The target is a GNAT family acetyltransferase from the Terrabacteria group, possibly a single domain of it: MKLEMREDRAVLIDDEKVVAYCSFVEEKDVWMIEHTVVDEAYQGQGLAKKVFLKVVQEARKQGKKIVPICSYAIHQFEKDESLKDVLKG

The starting binder is a nanobody, numbered sequentially along its chain: QVQLVETGGGLVQAGGSLRLSCAASGNISSIDLMGWFRQAPGKQRELVAAISSGGLIFYADSVKGRFTISRDNTKGSVYLQMNSLKPEDTAVYYCAASVPVGGYRSYLYWGRGTQVTVSS

This is the structural model for those sequences.
């Protein structure tokens, strides 16, 4: 599988098919993570975390702050203190 | 399904205060994030403030220090106390609620909005 960044999301690609993604909407210097989606056939393989952490990595690189909108992202920020550096204060 | 009803909007002088309320009904136990967006004429809708069921809170920079969000998870209600209001706060304010729907997806429900008008 190939993990890549696009303009508004991180995607995982398997044989030319997007099988997971984490998407955001940008407002000024804030990325609002609205969706973390994993194809039903690919669930249970940690793909949501891979695409989510790719967005986090890119936000750090670009100096962006994150607002978690979707429940997956909210729960990641609630349980993992190492993500506080990119959480919008 | 979740339905959201905003109350508390109105006309207020600059420097004044308003308190917005939003009541959720339906499957309120599944709501994770609740918050407020606003849209002024000719502008994009913007996030004003939000609060998660686990207690994460954030504000837009333009309202930090003036607005306070709070939430009653039992009632499924969210509130926005707006102090030191400015004419640029004039907008329709929308309540929003995020509900997980499977496969790590969330659906964002919206209220109809309540008008806030701040006169100079």
């Amino acid at each position: 599988m190939k993990l890549e960044m696009r303009e508004d999301r991180a995607v995982l690609i398997d044989d030319e098919k997007v099988v997971a993604y984490c998407s955001f909407v940008e407002e000024k210097d804030v990325w609002m993570i609205e969706h973390t989606v994993v194809d039903e056939a690919y669930q249970g393989q940690g793909l949501a975390k891979k695409v989510f952490l790719k967005v986090v990595q890119e936000a750090r690189k670009q100096g962006k702050k994150i607002v978690p909108i979707c429940s997956y992202a909210i729960h990641q920020f609630e349980k993992d203190e190492s993500l506080k550096d990119v959480l919008k204060g | 399904q979740v339905q959201l009803v905003e109350t508390g909007g109105g006309l207020v002088q600059a420097g004044g205060s308003l308190r917005l309320s939003c009541a959720a009904s339906g499957n309120i136990s599944s709501i994770d994030l609740m918050g407020w967006f606003r849209q002024a004429p000719g502008k994009q809708r913007e996030l004003v403030a939000a609060i998660s069921s686990g207690g994460l809170i954030f504000y837009a920079d333009s309202v930090k220090g003036r607005f306070t969000i709070s939430r009653d998870n039992t009632k499924g209600s969210v509130y926005l106390q707006m102090n030191s209001l400015k004419p640029e706060d004039t907008a329709v304010y929308y309540c929003a609620a995020s509900v997980p729907v499977g496969g790590y997806r969330s659906y964002l429900y919206w209220g109809r909005g309540t008008q806030v008008t701040v006169s100079s």

All structures and binding outcomes described here come from computation rather than experiment.

The first design makes the swap Tyr104Trp in the binder's CDR3, where the tyrosine lies against target Thr36, Val38, Ala48 and Tyr72. The swap is predicted to be affinity-reducing, and the starting nanobody remains the parent. Of those side-chain contacts, tryptophan keeps only Tyr72, and binder Asp32 loses its hydrogen bond to target Ser71. The larger ring seems to sit less well, at least in this sequence background.

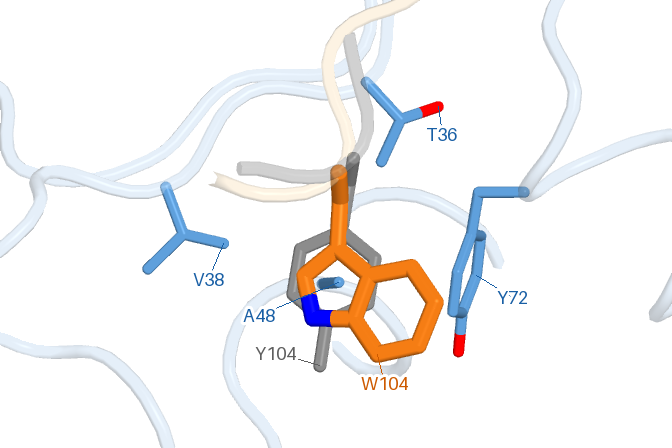
Tyr104Trp beside target Thr36, Val38, Ala48 and Tyr72, with the old side chain gray, the new one orange and target residues blue. Only one of the repeated predictions is pictured each time, with dashes for its possible hydrogen bonds; the description keeps to bonds found in a majority of the models.

Asp32Glu lengthens a CDR1 residue that hydrogen-bonds to target Ser71 and His75, touches Ile74 and lies near the like-charged Glu78. In the model, this swap appears roughly neutral for binding, and it is not kept. Glutamate only rests against Ser71, so relief from charge repulsion may offset the lost hydrogen bonds.

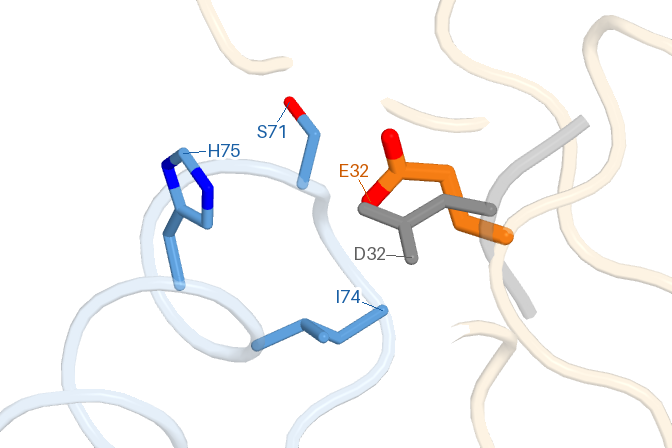
Asp32Glu with target Ser71, Ile74 and His75.

Phe58Met replaces a CDR2 ring that contacts target Val67. Predicted affinity after the swap stands above that of the parent, and this design takes its place. Methionine reaches target Pro68, Leu87 and Lys88 as well as Val67, suggesting that a flexible chain follows this largely nonpolar patch better than a rigid ring. Among other shifts, binder Glu46 gains a salt bridge to target Lys28, while binder Asp32 loses its hydrogen bonds.

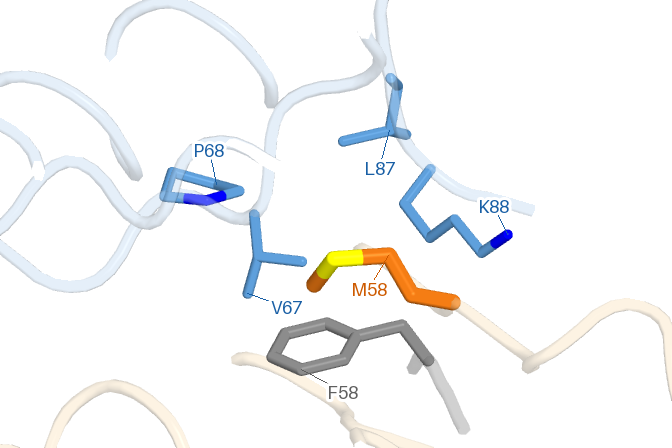
Phe58Met with target Val67, Pro68, Leu87 and Lys88.

In CDR3, Ser106Ala removes the hydroxyl from a residue that touches target Cys70 and hydrogen-bonds to the Ser71 backbone. When it is applied, contact with the target is expected to strengthen, and the swap is carried forward. Alanine nestles against target Ile69 and Cys70, while its backbone hydrogen-bonds to the Glu34 backbone and to His35. The smaller side chain probably lets the loop settle against that target strand.

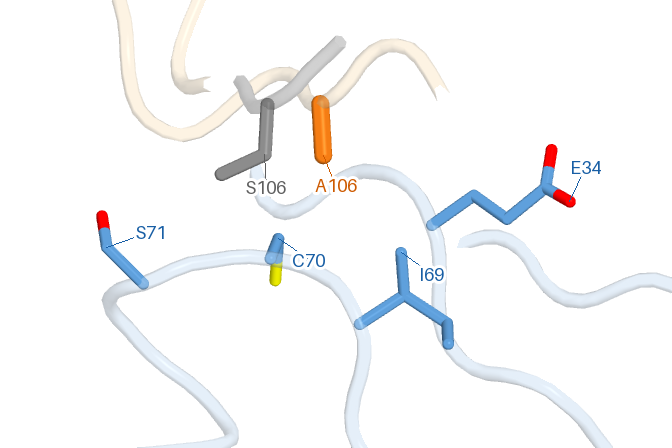
Ser106Ala with target Glu34, Ile69, Cys70 and Ser71.

The next design pairs Met58Tyr with Tyr59Asn in CDR2. The methionine covers target Val67, Pro68, Leu87 and Lys88, whereas the tyrosine only grazes Lys88 and Gly89. As a result of these swaps, much predicted affinity is lost, and the parent stays. The binder can no longer be placed reliably on the target. A rigid ring at position 58 may again fit poorly, but the two effects cannot be separated.

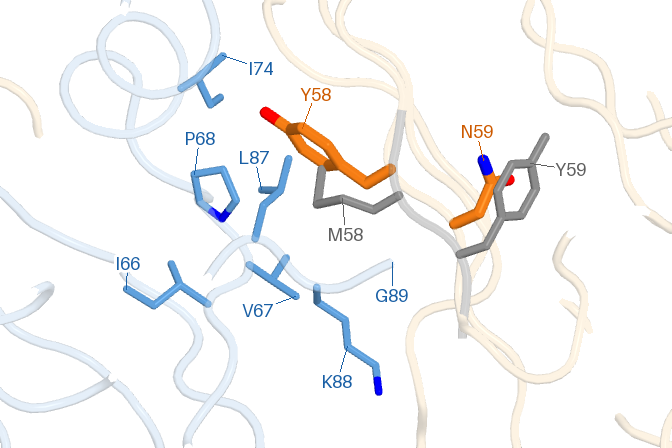
Met58Tyr and Tyr59Asn with target Val67, Pro68, Leu87, Lys88 and Gly89.

Tyr59Lys alters the same peripheral tyrosine, together with Arg105Ile in CDR3, where arginine lies along target His35 and Val37. The pair is predicted to be strongly affinity-reducing and is dropped. Both new residues keep their predecessors' contacts, but the backbone of binder Ala106 loses its hydrogen bond to target His35. Branched isoleucine might disturb the adjacent backbone, although neither swap is tested alone.

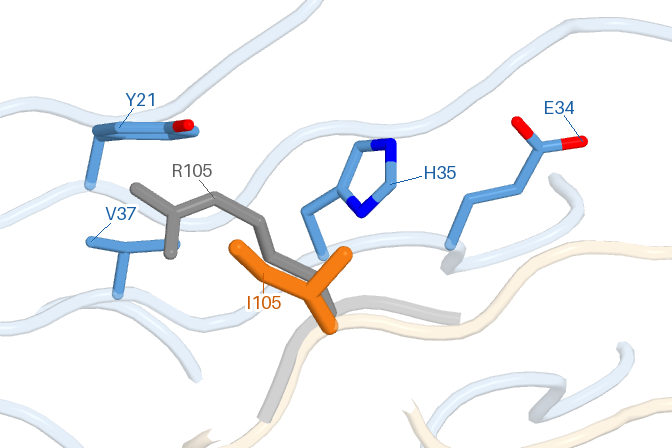
Arg105Ile with target Tyr21, Glu34, His35 and Val37.

Ala106Leu enlarges the binder residue that sits against target Ile69 and Cys70 and bonds through its backbone to Glu34 and His35. By the computation, the swap appears to compromise binding severely, so alanine stays. No dependable pose emerges. There is probably too little room for leucine where the loop approaches the target so closely.

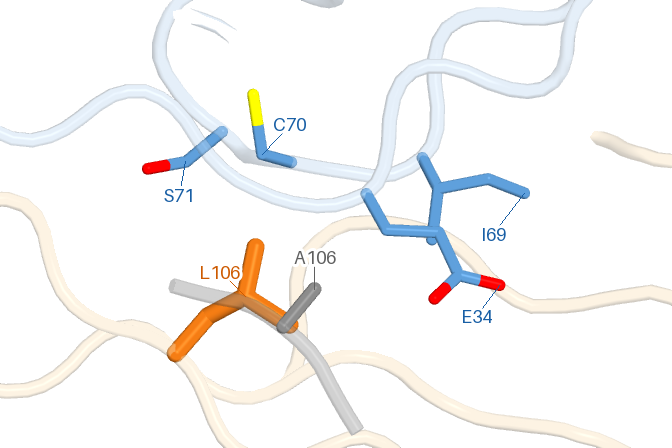
Ala106Leu with target Glu34, Ile69, Cys70 and Ser71.

Ser52Thr adds a methyl group to a CDR2 residue that hydrogen-bonds to target Glu78. Modelled affinity after this swap stands below that of the parent, which is retained. Threonine keeps the bond and adds contact with target Ile74, and binder Asp32 no longer lies close to Glu78. These contacts do not explain the decline.

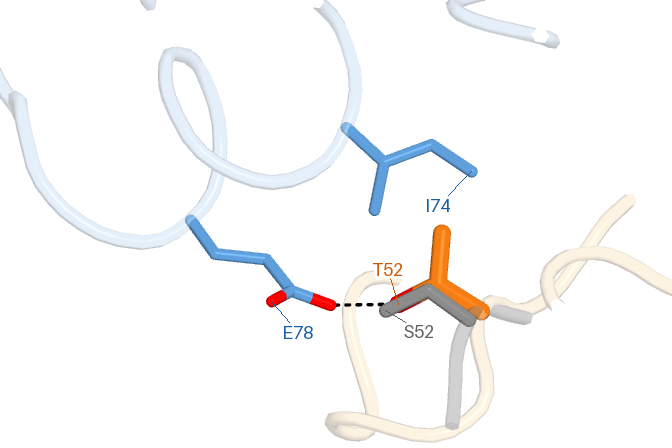
Ser52Thr with target Ile74 and Glu78.

Another design combines Asp32Leu, Ser52Thr, Tyr59His and Tyr104Trp. In the parent, Asp32 touches target Ile74 near Glu78, Ser52 bonds to that glutamate, and Tyr59 brushes target Lys88 and Gly89. Binder Tyr104 contacts target Thr36 and Tyr72 and pairs with the Thr36 backbone. When all four swaps are applied, binding is expected to strengthen, and this design becomes the parent.

Leu32 now spreads over target Cys70, Ser71 and Ile74 without charge repulsion. Thr52 adds target Ile74, Trp104 adds target Ala48, and His59 remains marginal, while binder Leu108 gains target Met32. Since Ser52Thr and Tyr104Trp each fare worse alone, the leucine is a plausible source of the gain, but no design isolates it and the swaps may depend on one another.

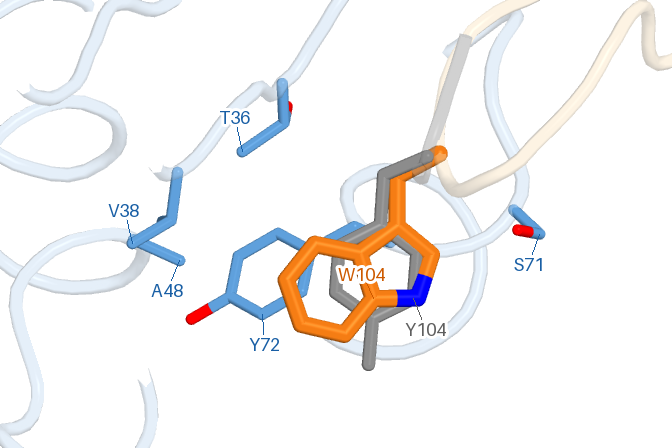
Tyr104Trp with target Thr36, Val38, Ala48, Ser71 and Tyr72.

Tyr107Lys and Leu108Val change adjacent CDR3 residues, the first touching target His35 and the second Met32 and Ile69. As a result of the pair, predicted affinity is gained, and both swaps are carried forward. Lysine makes no lasting target contact, while valine keeps the leucine's partners. Binder Phe37 gains contact with target Glu27, and binder Gly54 loses a backbone hydrogen bond to target Glu78. These changes offer no clear reason for the gain, and neither swap can be credited alone.

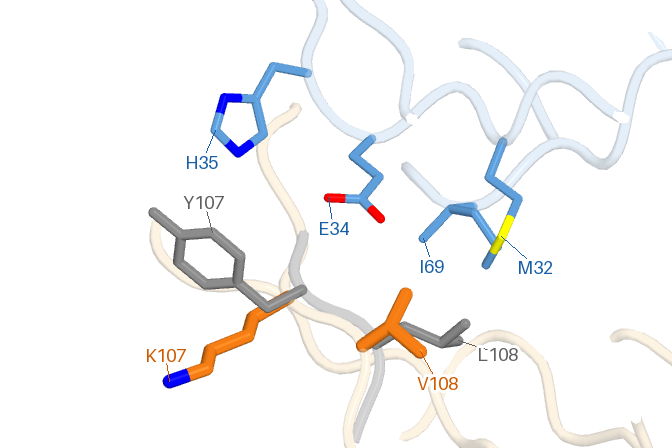
Tyr107Lys and Leu108Val with target Met32, Glu34, His35 and Ile69.

Arg105Phe puts an aromatic ring in place of the arginine lying on target His35 and Val37. The prediction marks it as affinity-reducing, and the parent is unchanged. Phenylalanine touches the same residues, but binder Val108 loses target Met32. The ring may shift the loop, or the positive charge may be missed near target Glu34.

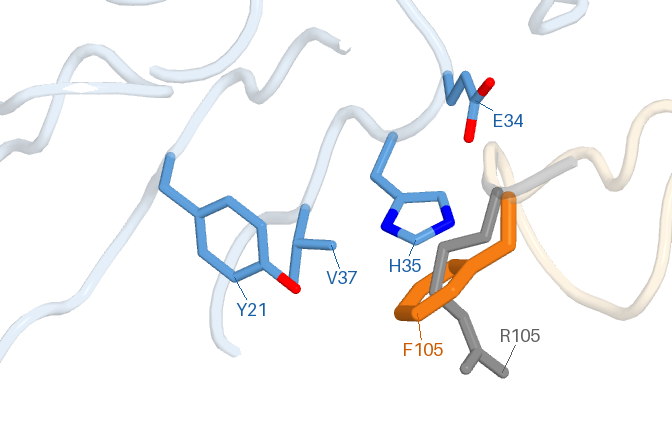
Arg105Phe with target Tyr21, Glu34, His35 and Val37.

Ser98Leu replaces a CDR3 serine that both touches target Ile69 and hydrogen-bonds to its backbone. In the model, the swap appears to compromise binding greatly, and it is discarded. The binder's placement becomes uncertain. Leucine lacks the hydroxyl and probably crowds a closely fitted spot.

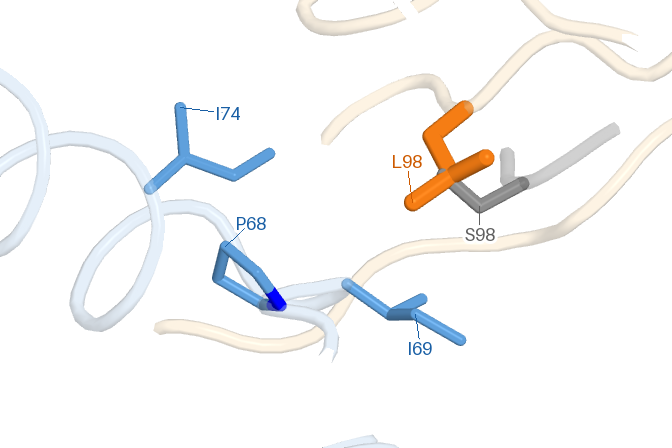
Ser98Leu with target Pro68, Ile69 and Ile74.

Arg105Tyr returns to the arginine beside target His35 and Val37. Computed affinity after this swap stands far below that of the parent, so arginine remains. Tyrosine preserves the local contacts, but binder Val108 parts from target Met32 and binder Phe37 from target Glu27. As with phenylalanine, lost charge or a shifted loop may contribute, though the size of the drop is not fully explained.

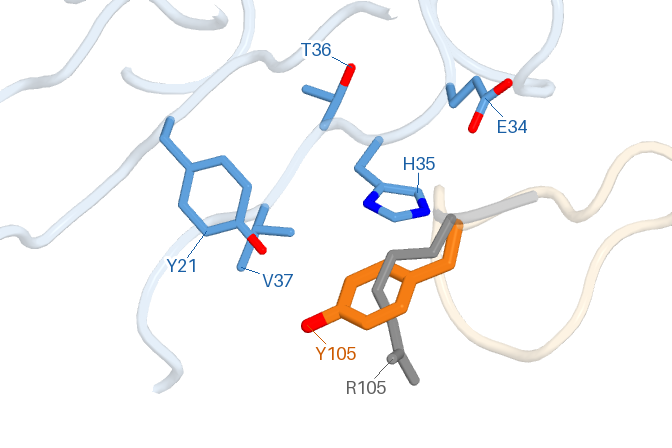
Arg105Tyr with target Tyr21, Glu34, His35, Thr36 and Val37.

Val108Ala trims the binder side chain that meets target Met32 and Ile69. When it is applied, contact with the target is predicted to weaken, and valine is kept. Alanine has no stable target partner, and binder Phe37 loses target Glu27. A methyl group is probably too short to reach this hydrophobic patch.

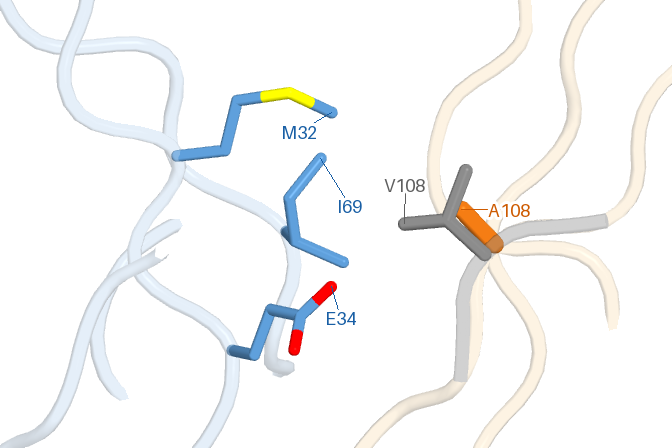
Val108Ala with target Met32, Glu34 and Ile69.

Leu33Phe, Gly54Asp, Trp104Ala and Arg105Lys together span all three CDRs. In the parent, Leu33 touches target Ile69, Gly54 skims target Glu78, Trp104 lies against target Thr36, Ala48 and Tyr72, and Arg105 rests on target His35 and Val37. With these swaps, predicted affinity falls sharply, and none is kept. The model finds no trustworthy bound arrangement. Loss of the large ring, an acid placed near Glu78 and crowding at Ile69 are all possible causes.

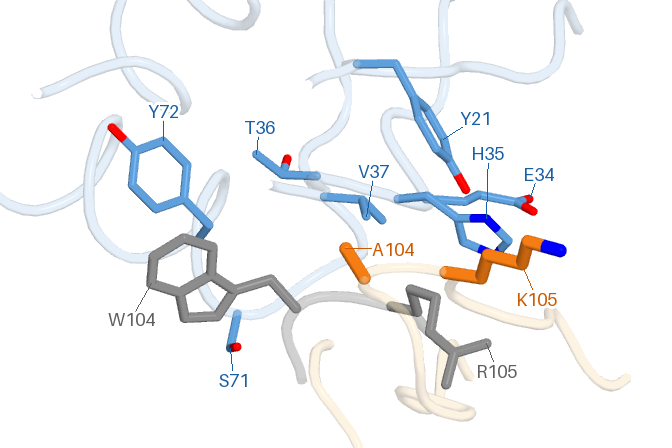
Trp104Ala and Arg105Lys, laid onto the parent's pose, with target Glu34, His35, Thr36, Val37 and Tyr72.

Leu56Ala shortens a CDR2 residue that contacts target Phe77, Glu78 and Leu87, while Arg105Gln removes the charge beside target His35 and Val37. The pair is computed to be affinity-reducing, and the parent stands. Glutamine keeps the arginine's contacts, but alanine no longer holds on to the target, and binder Thr52 loses its hydrogen bond to target Glu78. Lost hydrophobic packing is a likely contributor, although the glutamine may share the blame.

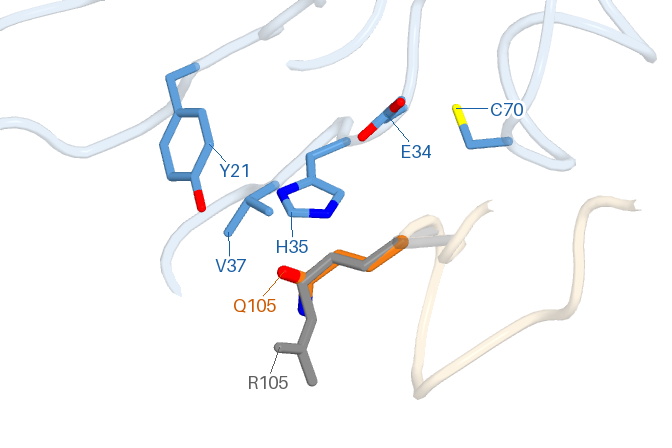
Arg105Gln with target Tyr21, Glu34, His35, Val37 and Cys70.

The best design overall is the one that introduces Tyr107Lys and Leu108Val, on top of Asp32Leu, Ser52Thr, Phe58Met, Tyr59His, Tyr104Trp and Ser106Ala. It is predicted to bind far better than the starting nanobody, through a confidently modelled interface.

Its sequence is: QVQLVETGGGLVQAGGSLRLSCAASGNISSILLMGWFRQAPGKQRELVAAITSGGLIMHADSVKGRFTISRDNTKGSVYLQMNSLKPEDTAVYYCAASVPVGGWRAKVYWGRGTQVTVSS

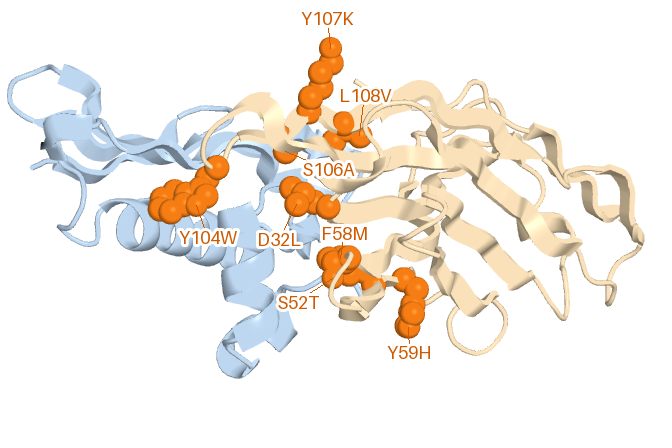
The final complex, with the target pale blue, the binder pale orange and side chains that differ from the start as orange spheres.

For this target, the predictions favor nonpolar coverage of the surface around its Ile69, Cys70 and Ile74, supported by backbone pairing with its Glu34 and Thr36. In the binder's CDR3, that means small residues at 98 (serine) and 106 (alanine), an aromatic ring at 104, and valine or leucine at 108. Arginine is preferred at 105, where every design replacing it fares worse. In CDR1 and CDR2, the favored design has leucines at 32, 33 and 56, a hydroxyl at 52 for target Glu78, and flexible methionine at 58. Framework Arg45 and Glu46 add salt bridges to target Glu27 and Lys28, respectively.

The predictions disfavor bulk at binder positions 98 and 106, aromatic rings at 105 and alanine at 108. Less certainly, since the evidence comes from combined swaps, they also disfavor tyrosine at 58 and cutting back the side chains at 56 or 104.